# Fitting a nanobody to a secreted protein

How can one binder suit both oily and charged surfaces? This target, a secreted protein, sets helical Phe58, Leu59 and Leu63 beside Arg55 and Gln62, with Leu23, Arg35, Leu37 and Asp38 on strands and loops. A nanobody must cover hydrocarbon without stranding polar groups.

Target: MTEDGVPGVGVAVHDSGSGRVGLVASHRSPHVLLRPLDGGREWEADPGHLRPLSRAEFLSAQLAEVNARSRHPRPC

Starting nanobody: EVQLVESGGGLVQAGESLRLSCAASGSISSILAGGWYRQPPGKQREGVAAIEEGYNTAYAESVKGRFAISKANAKNTVYLQMNSLRPEDTAVYYCKVLTKSGAYWGQGTQVTVSS

Predicted structure:
């Protein structure tokens, strides 16, 4: 059982449920809404699956985020 | 509304340098990260370099020691210095700026390196 230390809005996290990295967009109890680093669709995550990224992990994720997901609509 | 304008691309010979600029216009909230990405002919887009608020940087292994990312917060501009260019660096280069409201992408600028 995780404690209720949910990462704050704007914090970059790893979501073990989806295997994805994202920014915390909002807290919508009992879930958290995450935003992709490349600008794709938001998704719901279990707060118990979230782990804040270190600075190095954040940078690494920035480099990697656009790979297979480049099929998302790019323009505005 | 935020727009990103890339510049500095072009045709150069192997071994030469180029500096790319990515200027954000419009009202921008806090910039969490800036980055450069490239799409080589016939391939998927790949990350090249990233910089975050605290000026820490990361690079793709293929460009380490040759490329340098930097930013000027007062100008809302991200730069990529590309030295010792090789033909395999040929690609459309895109800049990305990440804010709390999401990611913004530039239109892309062509870099062509001939031998």
């Amino acid at each position: 059982m995780t404690e209720d230390g949910v990462p704050g809005v704007g914090v970059a996290v790893h979501d073990s449920g989806s295997g994805r990295v994202g920014l915390v967009a909002s807290h919508r109890s009992p879930h958290v809404l995450l935003r992709p680093l490349d600008g794709g669709r938001e998704w719901e995550a279990d707060p118990g699956h979230l782990r804040p990224l270190s600075r190095a992990e954040f940078l690494s994720a920035q480099l990697a985020e656009v790979n297979a997901r480049s099929r998302h609509p790019r323009p505005c | 509304e935020v727009q990103l304008v890339e510049s500095g691309g072009g045709l150069v010979q192997a071994g030469e340098s180029l500096r790319l600029s990515c200027a954000a216009s419009g009202s921008i909230s806090s910039i969490l990260a800036g980055g450069w990405y490239r799409q080589p002919p016939g391939k998927q887009r790949e990350g090249v370099a990233a910089i975050e608020e605290g000026y820490n940087t990361a690079y793709a292994e293929s460009v380490k020691g040759r490329f340098a990312i930097s930013k000027a917060n007062a100008k809302n501009t991200v730069y990529l210095q590309m030295n010792s260019l090789r033909p395999e660096d040929t690609a459309v280069y895109y800049c990305k700026v990440l804010t709390k409201s999401g990611a913004y992408w530039g239109q892309g600028t062509q870099v062509t390196v001939s031998s």

All structures and binding outcomes here come from prediction rather than measurement. Numbering is sequential along each chain, and every change is to the binder. Each candidate is made from, and compared with, the baseline: the best design so far.

## Candidate 1

Does Asn56 to Gly raise, lower or preserve binding?

Prediction: It lowers it sharply, and no reliable complex emerges. Asn56, in CDR2, only grazes target Arg55 and Leu59, so lost contact explains little. Glycine may make the loop too flexible.

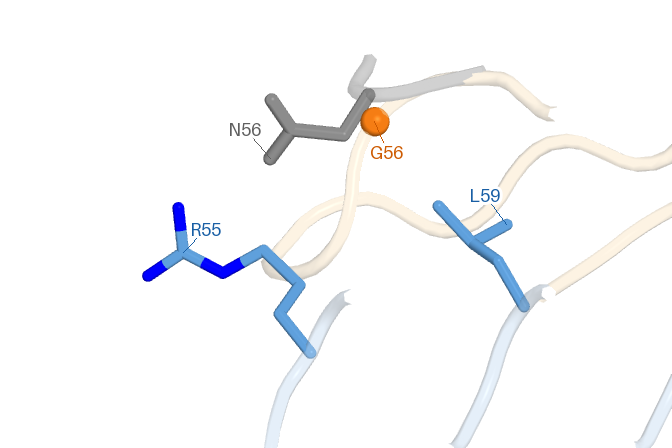
Asn56 to Gly overlaid on the earlier pose near target Arg55 and Leu59, with the old side chain gray, the new orange and target residues blue. The close-ups each come from a single predicted structure, whose polar contacts are dashed; the text goes by what most predictions agree on, which may be fewer bonds.

## Candidate 2

Is Glu52 to Asp worth making?

Prediction: Probably, as a gain is expected. This CDR2 residue keeps its packing against target Phe58 and Leu59 but loses that against Arg55. The shorter acid may fit more easily, though no new contact explains the gain. Asp52 joins the baseline.

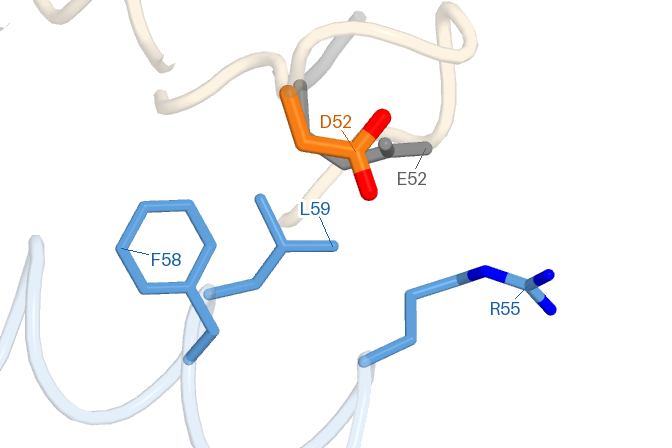
Glu52 to Asp, with target Arg55, Phe58 and Leu59.

## Candidate 3

Are Tyr59 to Glu, Lys96 to Leu, Ser101 to Asp and Gly102 to Asp likely to harm binding?

Prediction: Yes, likely harmful. Lys96, in CDR3, hydrogen-bonds to target Gln62 and the backbone of target Leu37, which leucine's side chain cannot do. That is a plausible cause, although the three new acids keep their predecessors' contacts and could still contribute.

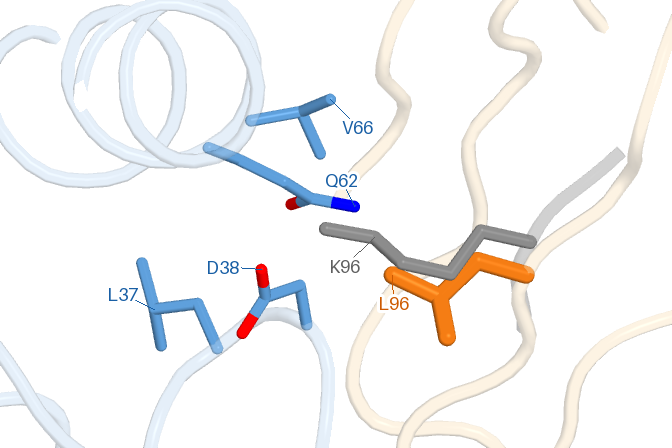
Lys96 to Leu, with target Leu37, Asp38, Gln62 and Val66.

## Candidate 4

Would Asn56 to Val, Tyr59 to Asp, Leu98 to Phe and Gly102 to Phe improve on the baseline?

Prediction: No, a large step backward, without a dependable pose. CDR3's Leu98 nestles against target Leu23, Leu37 and Phe58, where a ring may be too bulky. The other changes could also be responsible.

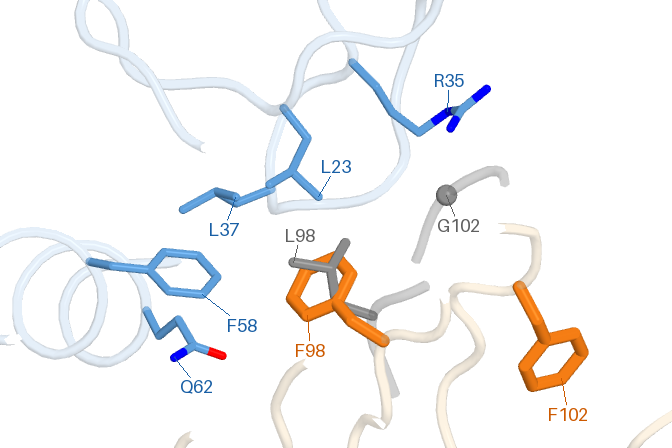
Leu98 to Phe and Gly102 to Phe, with target Leu23, Arg35, Leu37, Phe58 and Gln62.

## Candidate 5

How do Ala50 to Phe and Tyr59 to Asn affect the bound state?

Prediction: It is strongly destabilised, leaving placement uncertain. Both CDR2 positions make only glancing contact in the baseline. Ala50 faces target Leu59, Gln62 and Leu63, so phenylalanine may crowd the helix, but its effect is not isolated.

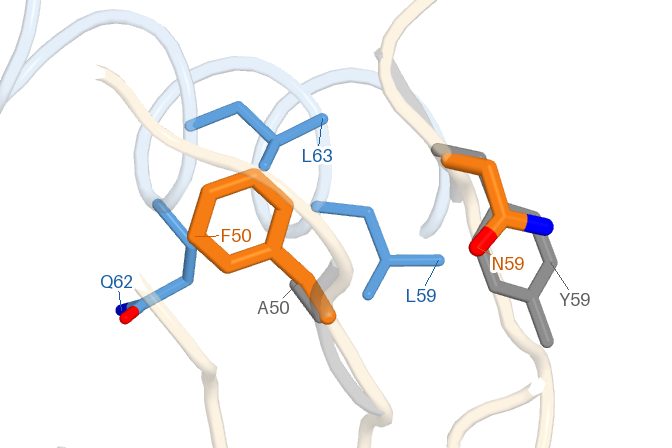
Ala50 to Phe and Tyr59 to Asn overlaid on the earlier pose, with target Leu59, Gln62 and Leu63.

## Candidate 6

Does Asp52 to Phe strengthen, weaken or preserve binding?

Prediction: It weakens it greatly, with no credible pose. Although Asp52 rests against hydrophobic target Phe58 and Leu59, a ring probably needs too much room, and it removes a negative charge near target Arg55.

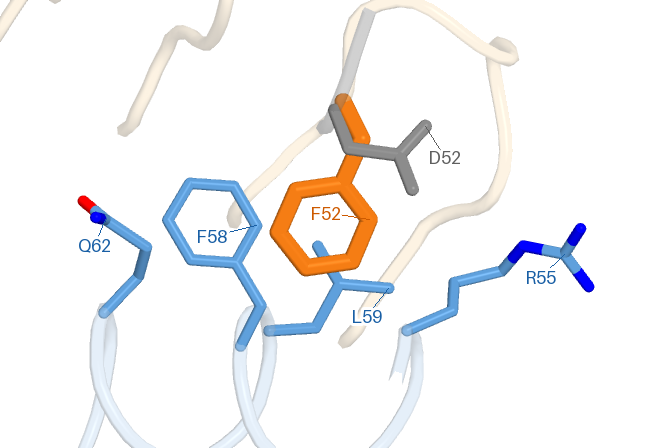
Asp52 to Phe overlaid on the earlier pose, with target Arg55, Phe58, Leu59 and Gln62.

## Candidate 7

Is it worth combining Leu32 to Ala with Asp52 to Leu?

Prediction: Probably not; binding falls steeply and the complex is unresolved. Alanine shortens the CDR1 side chain that covers target Leu23, while leucine removes the acid at 52. Either loss could matter.

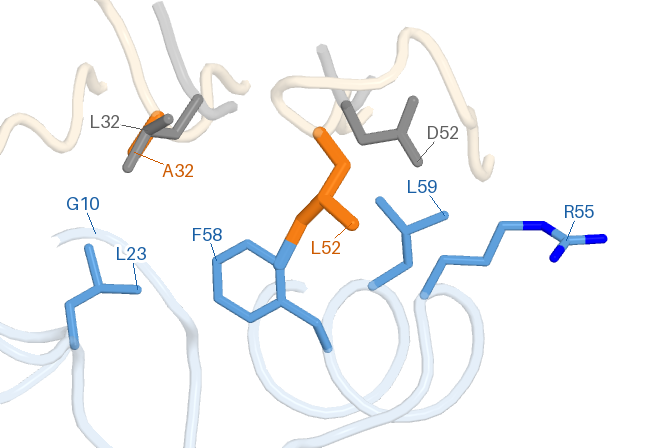
Leu32 to Ala and Asp52 to Leu, with target Gly10, Leu23, Arg55, Phe58 and Leu59.

## Candidate 8

Are Ala58 to Val and Ser101 to Tyr likely to hurt binding?

Prediction: No, likely beneficial. In CDR2, valine packs against target Leu59 and Leu63, which alanine only brushes. Tyr101 retains serine's backbone hydrogen bond to target Arg35. Added hydrophobic burial may outweigh packing lost at target Gly10 and Val66, though credit cannot be divided. Both changes carry forward.

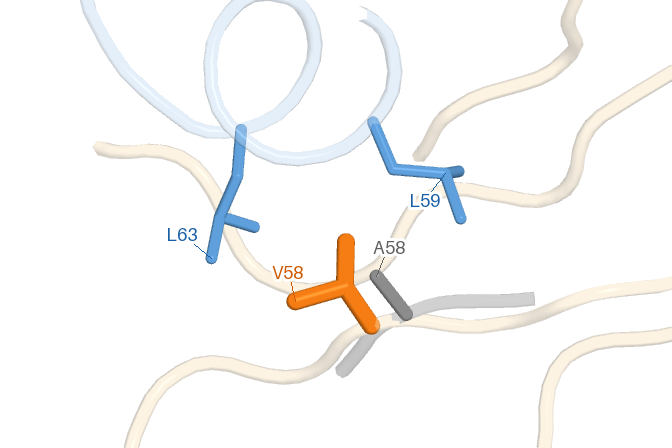
Ala58 to Val, with target Leu59 and Leu63.

## Candidate 9

Do Ser30 to His, Ile31 to Val, Asn56 to Ala and Gly102 to Arg make a better binder?

Prediction: Yes, an improvement. Positions 30 and 31 make no lasting target contact, while 56 and 102 remain marginal. Elsewhere, binder Asp52 gains a salt bridge and Gly54 a backbone hydrogen bond, both to target Arg55. Binder Tyr37 gains packing on target Val66, while Lys100 loses its backbone bond to target Arg35. The effect seems indirect, perhaps a settling of CDR2. All four changes enter the baseline.

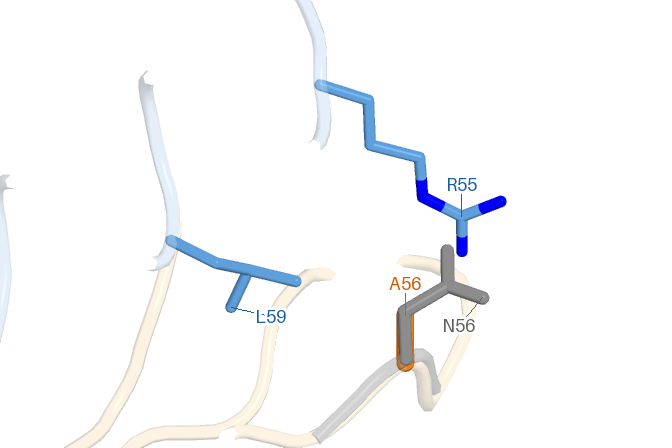
Asn56 to Ala, with target Arg55 and Leu59.

## Candidate 10

What do Ala56 to Val, Lys100 to Gly, Tyr101 to Thr and Ala103 to Gly do to the bound state?

Prediction: They destabilise it severely, and no trustworthy pose remains. The glycines remove side chains that meet target Val9, Gly10 and Asp38, and may loosen CDR3. Val56 appears in a second poor candidate, again never alone.

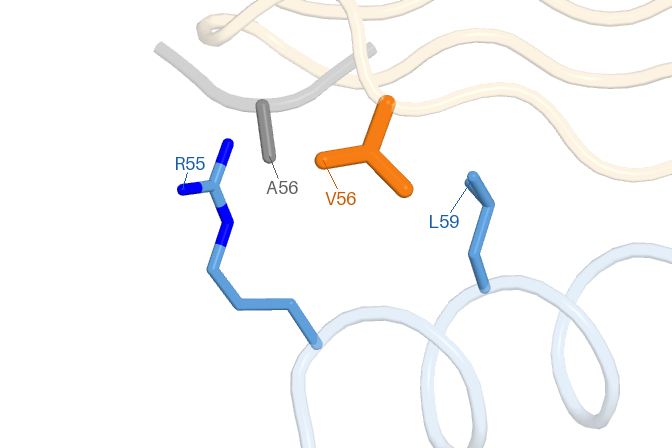
Ala56 to Val, with target Arg55 and Leu59.

## Candidate 11

Do Leu32 to Ile, Asp52 to Thr, Gly54 to Met and Tyr101 to Arg raise, lower or preserve binding?

Prediction: They lower it. Ile32 adds target Phe58 to its Leu23 contact, and Arg101 keeps the backbone bond to target Arg35. However, Thr52 and Met54 lose both polar links to target Arg55, and binder Lys96 releases target Gln62. These losses probably outweigh the added packing.

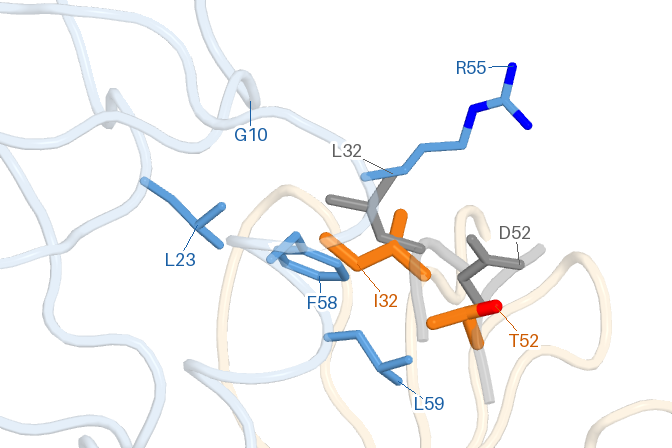
Leu32 to Ile and Asp52 to Thr, with target Gly10, Leu23, Arg55, Phe58 and Leu59.

## Candidate 12

Are Ala50 to Gly, Tyr55 to Asn, Ala56 to Tyr and Leu98 to Thr worth trying?

Prediction: Probably not; a large drop is expected. Thr98 hydrogen-bonds to target Gln62 but abandons target Leu23, Leu37 and Phe58. Gly50 stops packing on target Gln62, and framework Trp105 lets go of target Asp38. Tyr56 gains contact with target Arg55 and Ala56, apparently too little compensation.

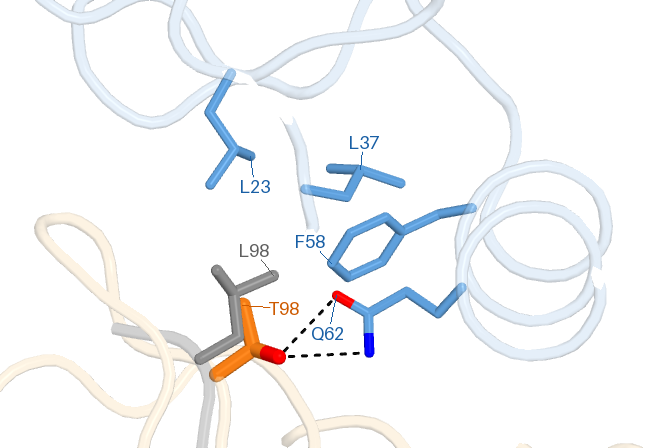
Leu98 to Thr, with target Leu23, Leu37, Phe58 and Gln62.

## Candidate 13

Are Thr99 to Ser and Lys100 to His likely to impair binding?

Prediction: Yes, likely harmful. Position 99 only skims target Leu23 either way. His100 keeps target Gly10 and gains a backbone bond to target Arg35, but loses target Val9, perhaps lacking lysine's reach. Binder Tyr37 also loses its packing on target Val66.

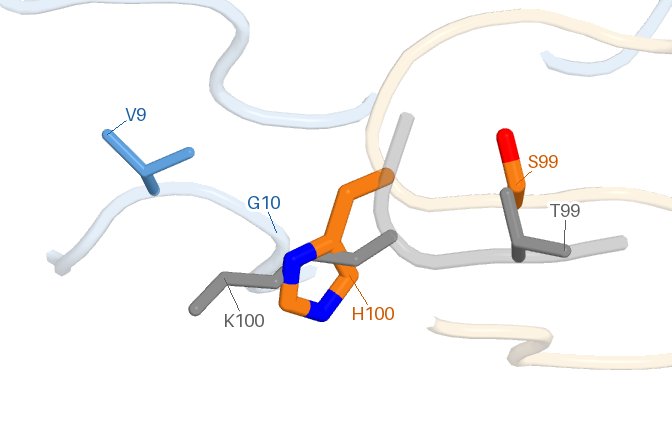
Thr99 to Ser and Lys100 to His, with target Val9 and Gly10.

## Candidate 14

Would Leu32 to Gly, Asp52 to Glu, Gly54 to Ser and Lys100 to Arg outdo the baseline?

Prediction: No, a major setback, with no convincing pose. The changes disturb contacts with target Leu23, Arg55, Val9 and Gly10 at once. Preserving the charges at 52 and 100 is not enough, but no single cause stands out.

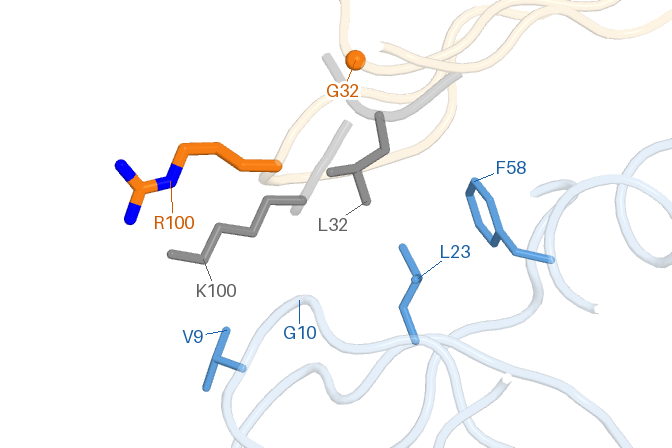
Leu32 to Gly and Lys100 to Arg overlaid on the earlier pose, with target Val9, Gly10, Leu23 and Phe58.

## Candidate 15

How does the bound state respond to Ala56 to Arg and Val58 to Trp?

Prediction: It is greatly destabilised, and the pose is uncertain. Tryptophan may overfill valine's place against target Leu59 and Leu63, while arginine may repel target Arg55.

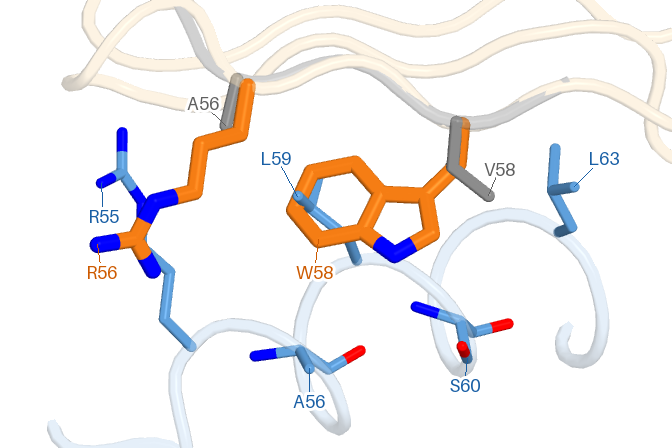
Ala56 to Arg and Val58 to Trp overlaid on the earlier pose, with target Arg55, Ala56, Leu59, Ser60 and Leu63.

## Candidate 16

Does Asp52 to Glu alone raise, lower or preserve binding?

Prediction: It lowers it. Glutamate still meets target Leu59, but the salt bridge to target Arg55 disappears, as does binder Gly54's bond to that arginine. With charge unchanged, the extra methylene probably spoils the geometry, consistent with candidate 2.

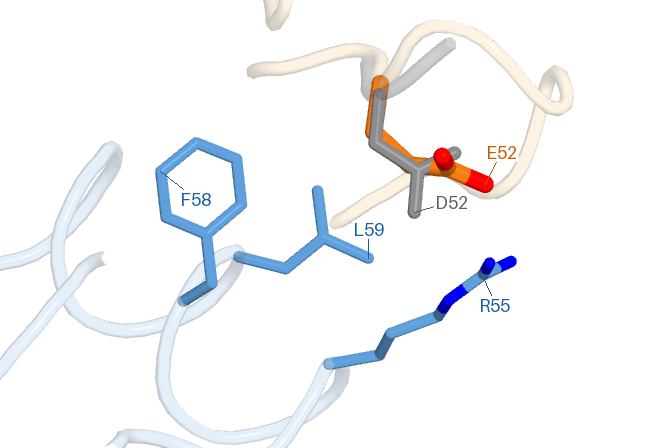
Asp52 to Glu, with target Arg55, Phe58 and Leu59.

## Candidate 17

Are Glu53 to Pro, Tyr55 to His, Val58 to Ala and Arg102 to Ala worth adopting?

Prediction: Probably not; binding declines. Ala58 still contacts target Leu59 and Leu63, and the other changed positions remain peripheral. Contacts leave the decline unexplained, though alanine buries less surface and proline could distort CDR2.

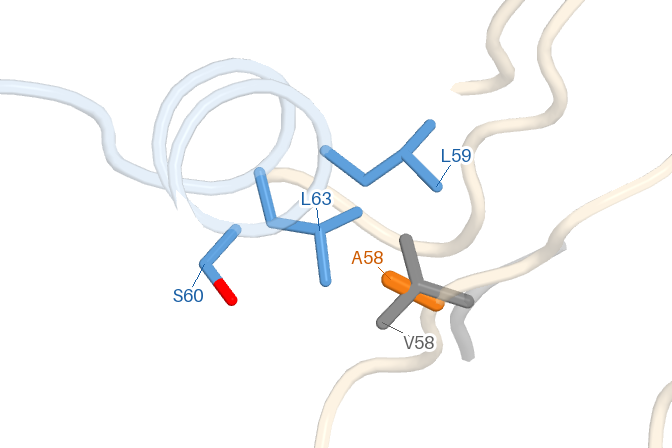
Val58 to Ala, with target Leu59, Ser60 and Leu63.

## What does this target want?

Candidate 9 is the best overall, predicted to bind far better than the start, with moderate confidence in its interface. It carries His30, Val31, Asp52, Ala56, Val58, Tyr101 and Arg102.

Final nanobody: EVQLVESGGGLVQAGESLRLSCAASGSISHVLAGGWYRQPPGKQREGVAAIDEGYATVYAESVKGRFAISKANAKNTVYLQMNSLRPEDTAVYYCKVLTKYRAYWGQGTQVTVSS

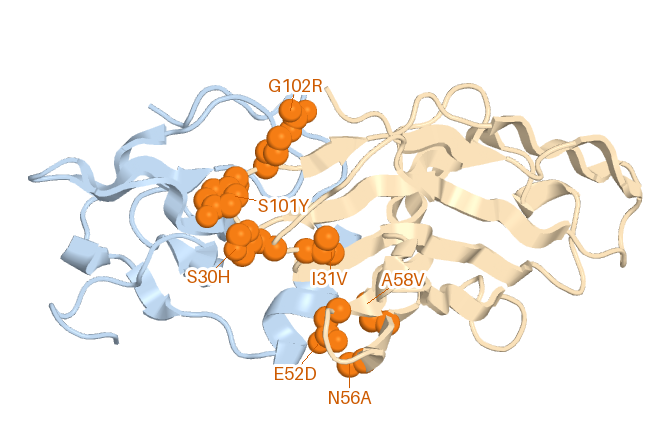
The final complex, with the target pale blue, the binder pale orange and side chains that differ from the start as orange spheres.

The predictions most clearly favor a short acid, Asp52, which joins binder Gly54 in holding target Arg55. They also favor moderate hydrophobic side chains: binder Leu32 on target Leu23, Leu98 against target Leu23, Leu37 and Phe58, and Val58 on target Leu59 and Leu63. Small binder Ala33 and Ala50 lie against the helix.

Polar support comes from binder Lys96 at target Leu37 and Gln62, the backbone of 101 at target Arg35, and framework Tyr37 and Trp105 at the backbones of target Gln62 and Asp38. Binder Lys100 reaches target Val9 and Gly10.

Single changes argue against Glu or Phe at binder position 52 and Gly at 56. Combined changes suggest, less firmly, avoiding bulky rings at 50, 58 and 98, shrinking Leu32 or Leu98, and replacing either interface lysine.